User: An arginine on one of the target's helices sits amid aromatic antibody side chains, facing an aspartate. What are these proteins?

Expert: The target is UPF0102 protein H8F24_15445 from Synechococcales, possibly just one domain of it. The binder is an antibody Fv. Every structure and binding outcome here is computed, and none is measured.

User: The target sequence is: MGLHRRCKASTRERGQGAEDWAALLLQRHGWTVLARNWWCRWGELDLVLAKPRRLLLVEVKARGRSGRDGGGVAAFGVIKRRRLARAWACWLAAHPHLGDRPVEVVLALVPLPVGLDAVRWLRIEAGLG

The starting antibody is: VH: QVQLQESGPGLVKPSETLSLTCSVSGGSVSNALLTWIRQPPGKGLEWVGYIYNGKPTAYNPSLKSRITISVAPSKNHFSLELTSMTAADTAVYYCARTTWTDDTQLDYWGQGTLVTVSS VL: DIVMTQSPVSLPVTPGEPASISCNSSQSFENGNILQGLDWYLQKPGQSPKLMIYLISKRAFGVPDRFSGSGSGTDFTLKISRVEAEDVGVYYCMQTVGIPDTFGPGTRVDIK

Backbone model:
């Protein structure tokens, strides 16, 4: 029953706004959106995008004025990377024609309000494969 | 074929609000980047702002909070409001619509409408 | 703001000859090649701007193949291999990487 409690619209709206902004920026720069908020039993993928020879997996984090700057990539710890890797494996199983393209994994840190400050794009060194 | 047409007053008094509408035919305002651009007489192009799919929005910081861009999907229109007009805001105002297919960007502009700020 | 500059300011041309326009940005478009883009527009006399080149080097729909774009980092170029009379007007580059989007000041191309 806790999962069915009413979510605050402002929290989900801020997260959705950040994802929309990141997706728009990527589209303007030649990326095609393949999936948004794709879900499987192992987790969720925020954005999956493609260029002819590349895949991009983008996890989006909205940032307020909290000043927690140095925790971006570090906050992407081992447990979260494992969940993302499993969700990605599910994605590839559902899209076998895309398995030959190399994938880059990126964290998009979107400052709020969107459209005022630049998005920070941080590559995940370990990758997912 | 996609066509855009700006409409609104050609003359605005100082301190009043400019309100422009762009009507779109041959394409939808949904799933499109909808942009306003202006060009002062004899000068270059200046980006005013855009809206995508109802949001997100981005506005030129030099125009600060004077801008509101909105979409009316049921009429297939989008609009610009620019408050507190001054002589510096005299310009030709263009609306534009941009969409993306797999490997092609499609970009269409209106004819532009001159807005003059004077008493 | 990312400042865009263009050279030359004015470019008189003879039909049939090549033309080249430069555009420079005040900062490099980096982030590991995730966001890369520069657009070129032509504004013919009395008309609205028309997209000619997007994503540095891709020709917009209906644009003749005598137009080509290239560049990287801070330096970008539009080339016309053989200028025709219909190519006269003001050419603007524009960046979409930073907020606000910014245009160069324009290069006027005219027939001698």
């Amino acid at each position: 029953m806790g999962l069915h409690r009413r979510c605050k619209a402002s929290t989900r709206e801020r997260g959705q706004g950040a994802e929309d902004w990141a997706a728009l920026l990527l589209q303007r720069h030649g990326w095609t959106v393949l999936a948004r908020n794709w879900w499987c039993r192992w987790g969720e993928l925020d954005l999956v995008l493609a260029k002819p020879r590349r895949l991009l997996l983008v996890e989006v984090k909205a940032r307020g004025r909290s000043g927690r700057d140095g925790g971006g990539v570090a906050a992407f710890g081992v447990i979260k990377r494992r969940r993302l890797a499993r969700a990605w494996a599910c994605w590839l199983a559902a899209h076998p024609h895309l398995g030959d393209r190399p994938v880059e994994v990126v964290l998009a840190l979107v400052p709020l309000p969107v459209g005022l400050d630049a998005v920070r794009w941080l590559r995940i060194e370990a990758g997912l494969g | 074929q996609v066509q855009l047409q700006e409409s609104g007053p050609g003359l605005v008094k100082p301190s009043e609000t400019l309100s422009l509408t762009c009507s779109v035919s041959g394409g939808s305002v949904s799933n499109a980047l909808l942009t306003w651009i202006r060009q002062p007489p004899g000068k270059g192009l200046e980006w005013v702002g855009y809206i995508y799919n109802g949001k997100p929005t981005a506005y030129n910081p030099s125009l600060k909070s004077r801008i509101t861009i909105s979409v009316a999907p049921s009429k297939n229109h989008f609009s610009l409001e620019l408050t507190s007009m001054t002589a510096a805001d005299t310009a030709v105002y263009y609306c534009a619509r941009t969409t993306w297919t797999d490997d092609t960007q499609l970009d269409y502009w209106g004819q532009g409408t001159l807005v003059t700020v004077s008493s | 703001d990312i400042v865009m500059t263009q050279s030359p300011v004015s470019l008189p041309v003879t039909p049939g000859e090549p033309a080249s326009i430069s555009c420079n940005s005040s900062q490099s478009f980096e982030n590991g090649n995730i966001l890369q883009g520069l657009d070129w527009y032509l504004q013919k006399p009395g008309q609205s701007p028309k997209l000619m080149i997007y994503l540095i080097s891709k020709r917009a729909f209906g644009v003749p193949d005598r137009f080509s774009g290239s560049g990287s980092g801070t330096d970008f170029t539009l080339k016309i291999s053989r200028v025709e009379a219909e190519d006269v007007g003001v050419y603007y580059c524009m960046q979409t990487v930073g907020i606000p989007d910014t245009f160069g000041p324009g290069t006027r191309v005219d027939i001698k």

How are residues labelled?

Expert: Numbering is sequential along each chain. HC and LC mark the heavy and light chains, and other residues belong to the target. That arginine is Arg28. Each mutant is compared with the parent, the best design so far.

User: What does LC N31I do?

Expert: LC Asn31, in CDR-L1, only grazes Arg123. The swap is predicted to impair binding. The mutant has no reliable pose, and so faint a contact hardly explains why.

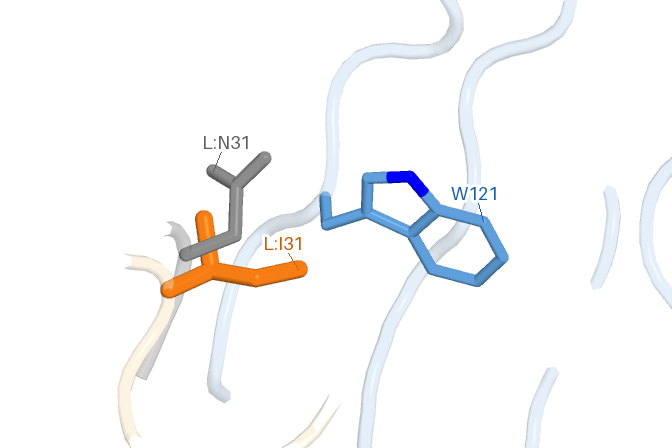
LC N31I near Trp121, with the old side chain gray, the new one orange and target residues blue. These views use one predicted model apiece and draw its polar contacts as dashes; the discussion ignores those that don't recur across predictions.

User: And HC D102G?

Expert: HC Asp102, in CDR-H3, makes no lasting contact with the target. Glycine brings a predicted gain, and this mutant becomes the parent. It merely brushes Thr32, so the benefit may come from a freer backbone or from shedding an unpaired charge.

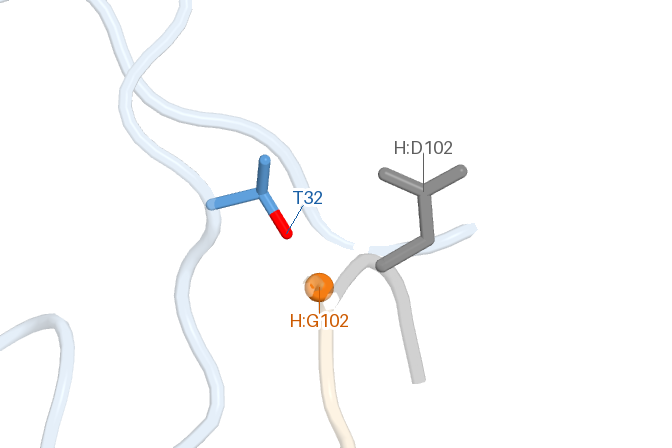
HC D102G beside Thr32.

User: What about its neighbour, with HC D103E?

Expert: HC Asp103 lightly touches Thr32. Predicted binding is essentially unchanged, so the parent stays. The longer glutamate reaches Pro52, and LC Gly32 gains a backbone hydrogen bond to Arg123, but these additions bring no evident advantage.

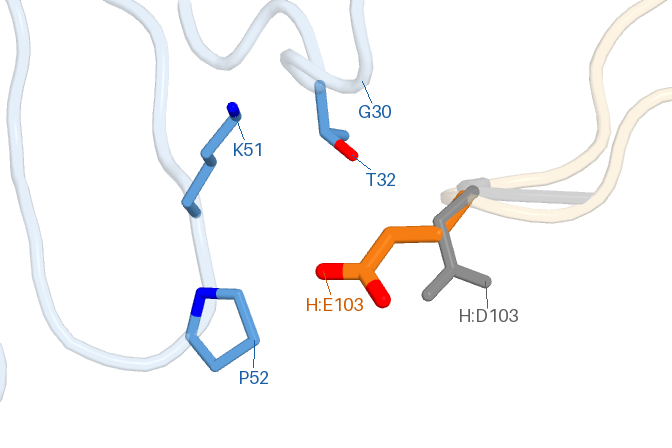
HC D103E with Gly30, Thr32, Lys51 and Pro52.

User: How does LC D101L fare?

Expert: LC Asp101, in CDR-L3, forms a salt bridge with Arg28. The result is a large predicted loss, with no dependable pose. Leucine is similar in size but uncharged, so it probably leaves the enclosed arginine without a countercharge.

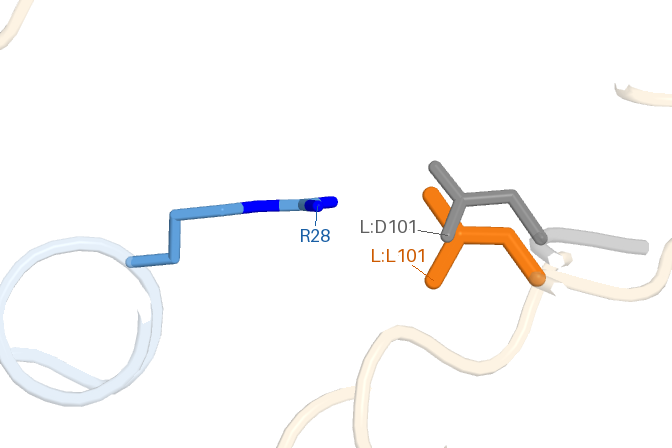
LC D101L next to Arg28.

User: What happens with LC V97L?

Expert: LC Val97, also in CDR-L3, rests against His29. Leucine is predicted to impair binding, and it keeps only a faint touch on that histidine. LC Gly37 gains a backbone hydrogen bond to His29, but LC Asn31 and LC Ile34 lose Trp121, and LC Asn33 loses its backbone bond to Arg54. The bigger side chain may displace CDR-L1.

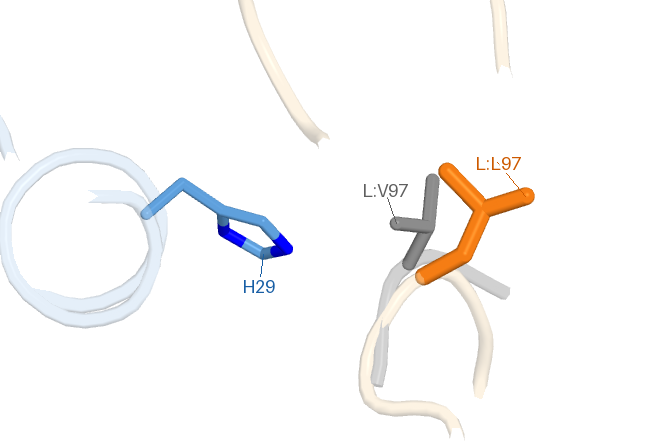
LC V97L beside His29.

User: And HC Y52I?

Expert: HC Tyr52, in CDR-H2, lies against Leu24. A large loss is predicted, and the mutant finds no convincing pose. Isoleucine is hydrophobic too, but its short, branched shape probably cannot cover the helix as a flat ring does.

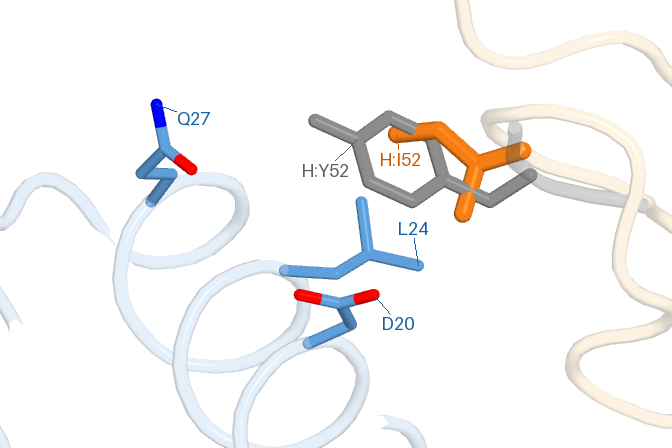
HC Y52I, laid onto the parent's pose, with Asp20, Leu24 and Gln27.

User: What does HC G102P do?

Expert: The parent's HC Gly102 just brushes Thr32. Proline is predicted to impair binding severely. It skims Thr32 likewise, while HC Ala58 loses contact with Gly115. Since glycine outperforms both aspartate and proline, this position likely needs flexibility or room, and removing charge alone is not enough.

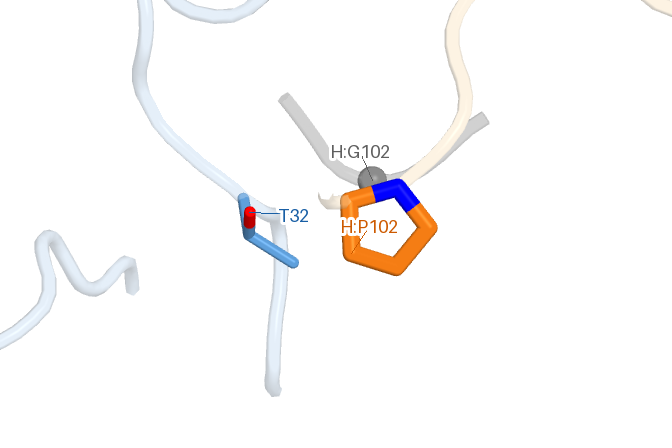
HC G102P beside Thr32.

User: How about HC Y50K?

Expert: HC Tyr50, in CDR-H2, contacts Trp21 and Leu24 and hydrogen bonds to Arg28. Lysine gives a large predicted loss and no trustworthy pose. It removes the ring from a hydrophobic patch and probably puts a repelling positive charge near Arg28.

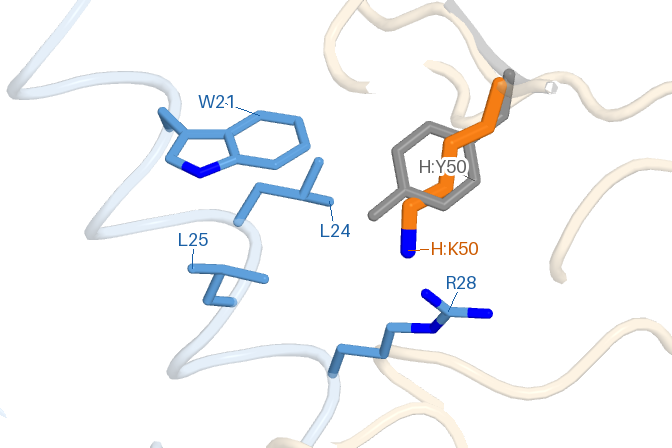
HC Y50K, laid onto the parent's pose, with Trp21, Leu24, Leu25 and Arg28.

User: And LC I99L?

Expert: LC Ile99, in CDR-L3, sits against Gly115 in a target loop. Predicted binding holds about level, and the parent is kept. Leucine retains that contact, though LC Asn33 loses its backbone bond to Arg54. Either aliphatic shape seems to suit this spot.

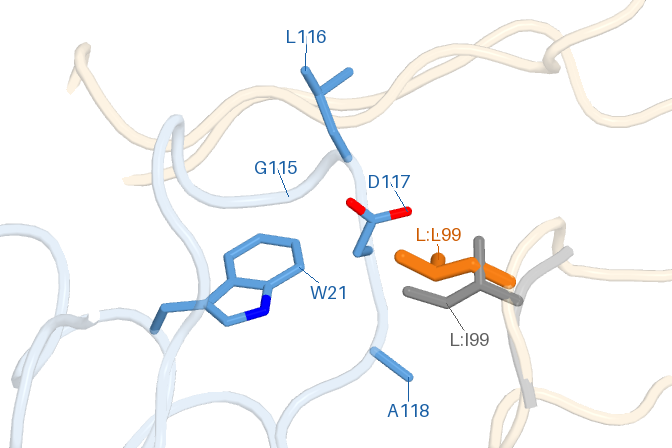
LC I99L with Trp21, Gly115, Leu116 and Asp117.

User: What comes of HC W100F?

Expert: HC Trp100, in CDR-H3, spans Leu24, Gln27 and Arg28. The swap is predicted to improve binding and is carried forward. Phenylalanine keeps Gln27 and Arg28 but gives up Leu24, and HC Gln105 gains a hydrogen bond to the backbone of Arg28. LC Leu55 loses Gly30, and LC Val97 loses His29. The smaller ring may let the loop settle better while still covering the arginine.

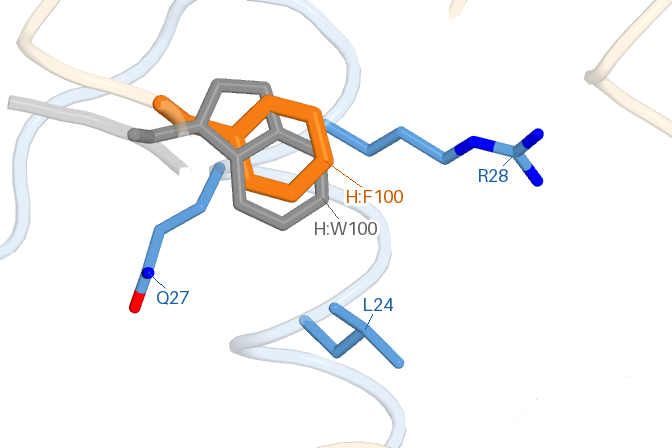
HC W100F with Leu24, Gln27 and Arg28.

User: What about LC L55N?

Expert: LC Leu55, in CDR-L2, leans on His29. This one is a predicted loss. Asparagine still meets His29, but the bond from HC Gln105 to Arg28 disappears. A nonpolar side chain may support the histidine ring and its surroundings better than an amide.

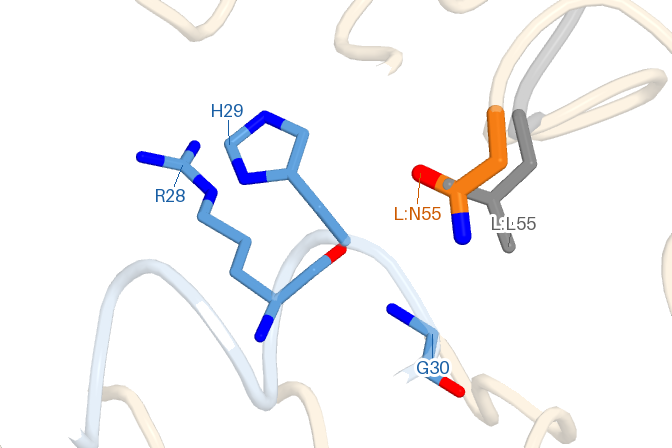
LC L55N with Arg28, His29 and Gly30.

User: And HC P56L?

Expert: HC Pro56, in CDR-H2, touches Asp20 and Trp21. Leucine is predicted to improve binding, making this mutant the parent. It keeps both contacts and adds Leu24, although LC Ile99 loses Trp21. Its longer reach probably buries more of the helix's hydrophobic face.

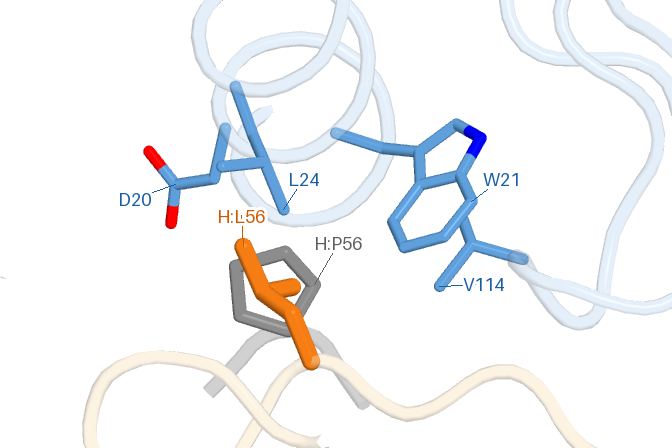
HC P56L with Asp20, Trp21, Leu24 and Val114.

User: How does LC I34W turn out?

Expert: LC Ile34, in CDR-L1, nestles against Leu56, Val106 and Trp121, and its backbone hydrogen bonds to Trp31. The prediction shows no clear change, so isoleucine stays. Tryptophan preserves all this, reaches Arg123 and hydrogen bonds to Glu104, while LC Ile99 loses Gly115. There appears to be room for bulk, but no net reward for it.

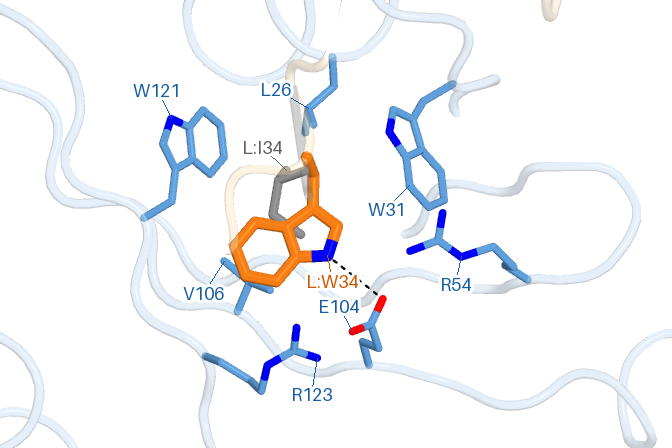
LC I34W with Trp31, Glu104, Val106, Trp121 and Arg123.

User: What does HC F100E do?

Expert: HC Phe100 lies across Gln27 and Arg28. Glutamate is predicted to impair binding sharply. It only grazes Gln27, HC Leu33 and HC Leu56 both lose Leu24, and HC Gln105 loses its bond to Arg28. An acid near an arginine sounds attractive, but both aromatic residues do better, suggesting that this position needs a ring for packing.

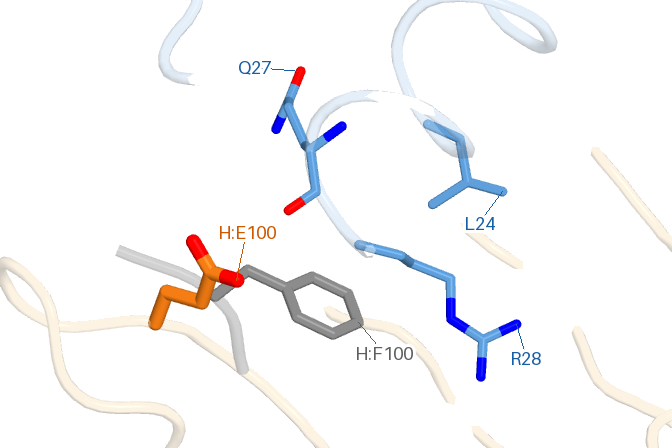
HC F100E with Leu24, Gln27 and Arg28.

User: Which design is best overall?

Expert: The one carrying HC P56L+W100F+D102G, which shows a large predicted gain over the start and a confidently modelled interface.

Its sequence is: VH: QVQLQESGPGLVKPSETLSLTCSVSGGSVSNALLTWIRQPPGKGLEWVGYIYNGKLTAYNPSLKSRITISVAPSKNHFSLELTSMTAADTAVYYCARTTFTGDTQLDYWGQGTLVTVSS VL: DIVMTQSPVSLPVTPGEPASISCNSSQSFENGNILQGLDWYLQKPGQSPKLMIYLISKRAFGVPDRFSGSGSGTDFTLKISRVEAEDVGVYYCMQTVGIPDTFGPGTRVDIK

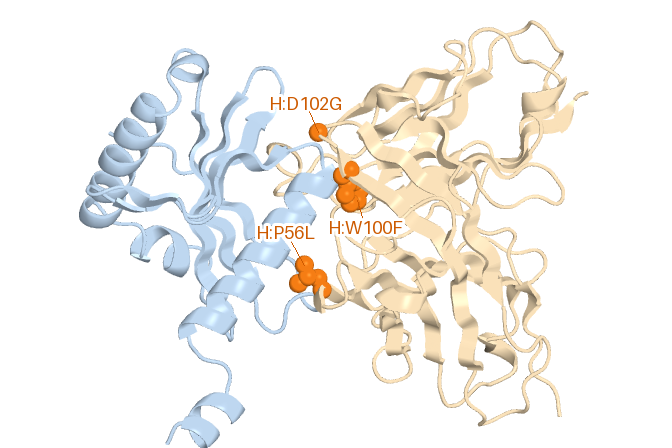
The final complex, with the target pale blue, the antibody pale orange and the changed side chains as orange spheres.

User: So what does this target want from a binder?

Expert: The predictions favor meeting Arg28 with aspartate at LC 101 and an aromatic ring at HC 100, preferably phenylalanine. For the helix face around Trp21 and Leu24, they favor tyrosines at HC 50 and HC 52 and leucine at HC 56. Around His29, leucine is preferred at LC 55 and valine at LC 97. A hydrophobic residue at LC 34, isoleucine or tryptophan, covers the strands near Trp121, while HC 102 does best as glycine and LC 31 as asparagine.

They disfavor removing the salt bridge, trading interface rings for charged or branched side chains, and putting proline at HC 102. Extra contacts alone do not guarantee a predicted gain.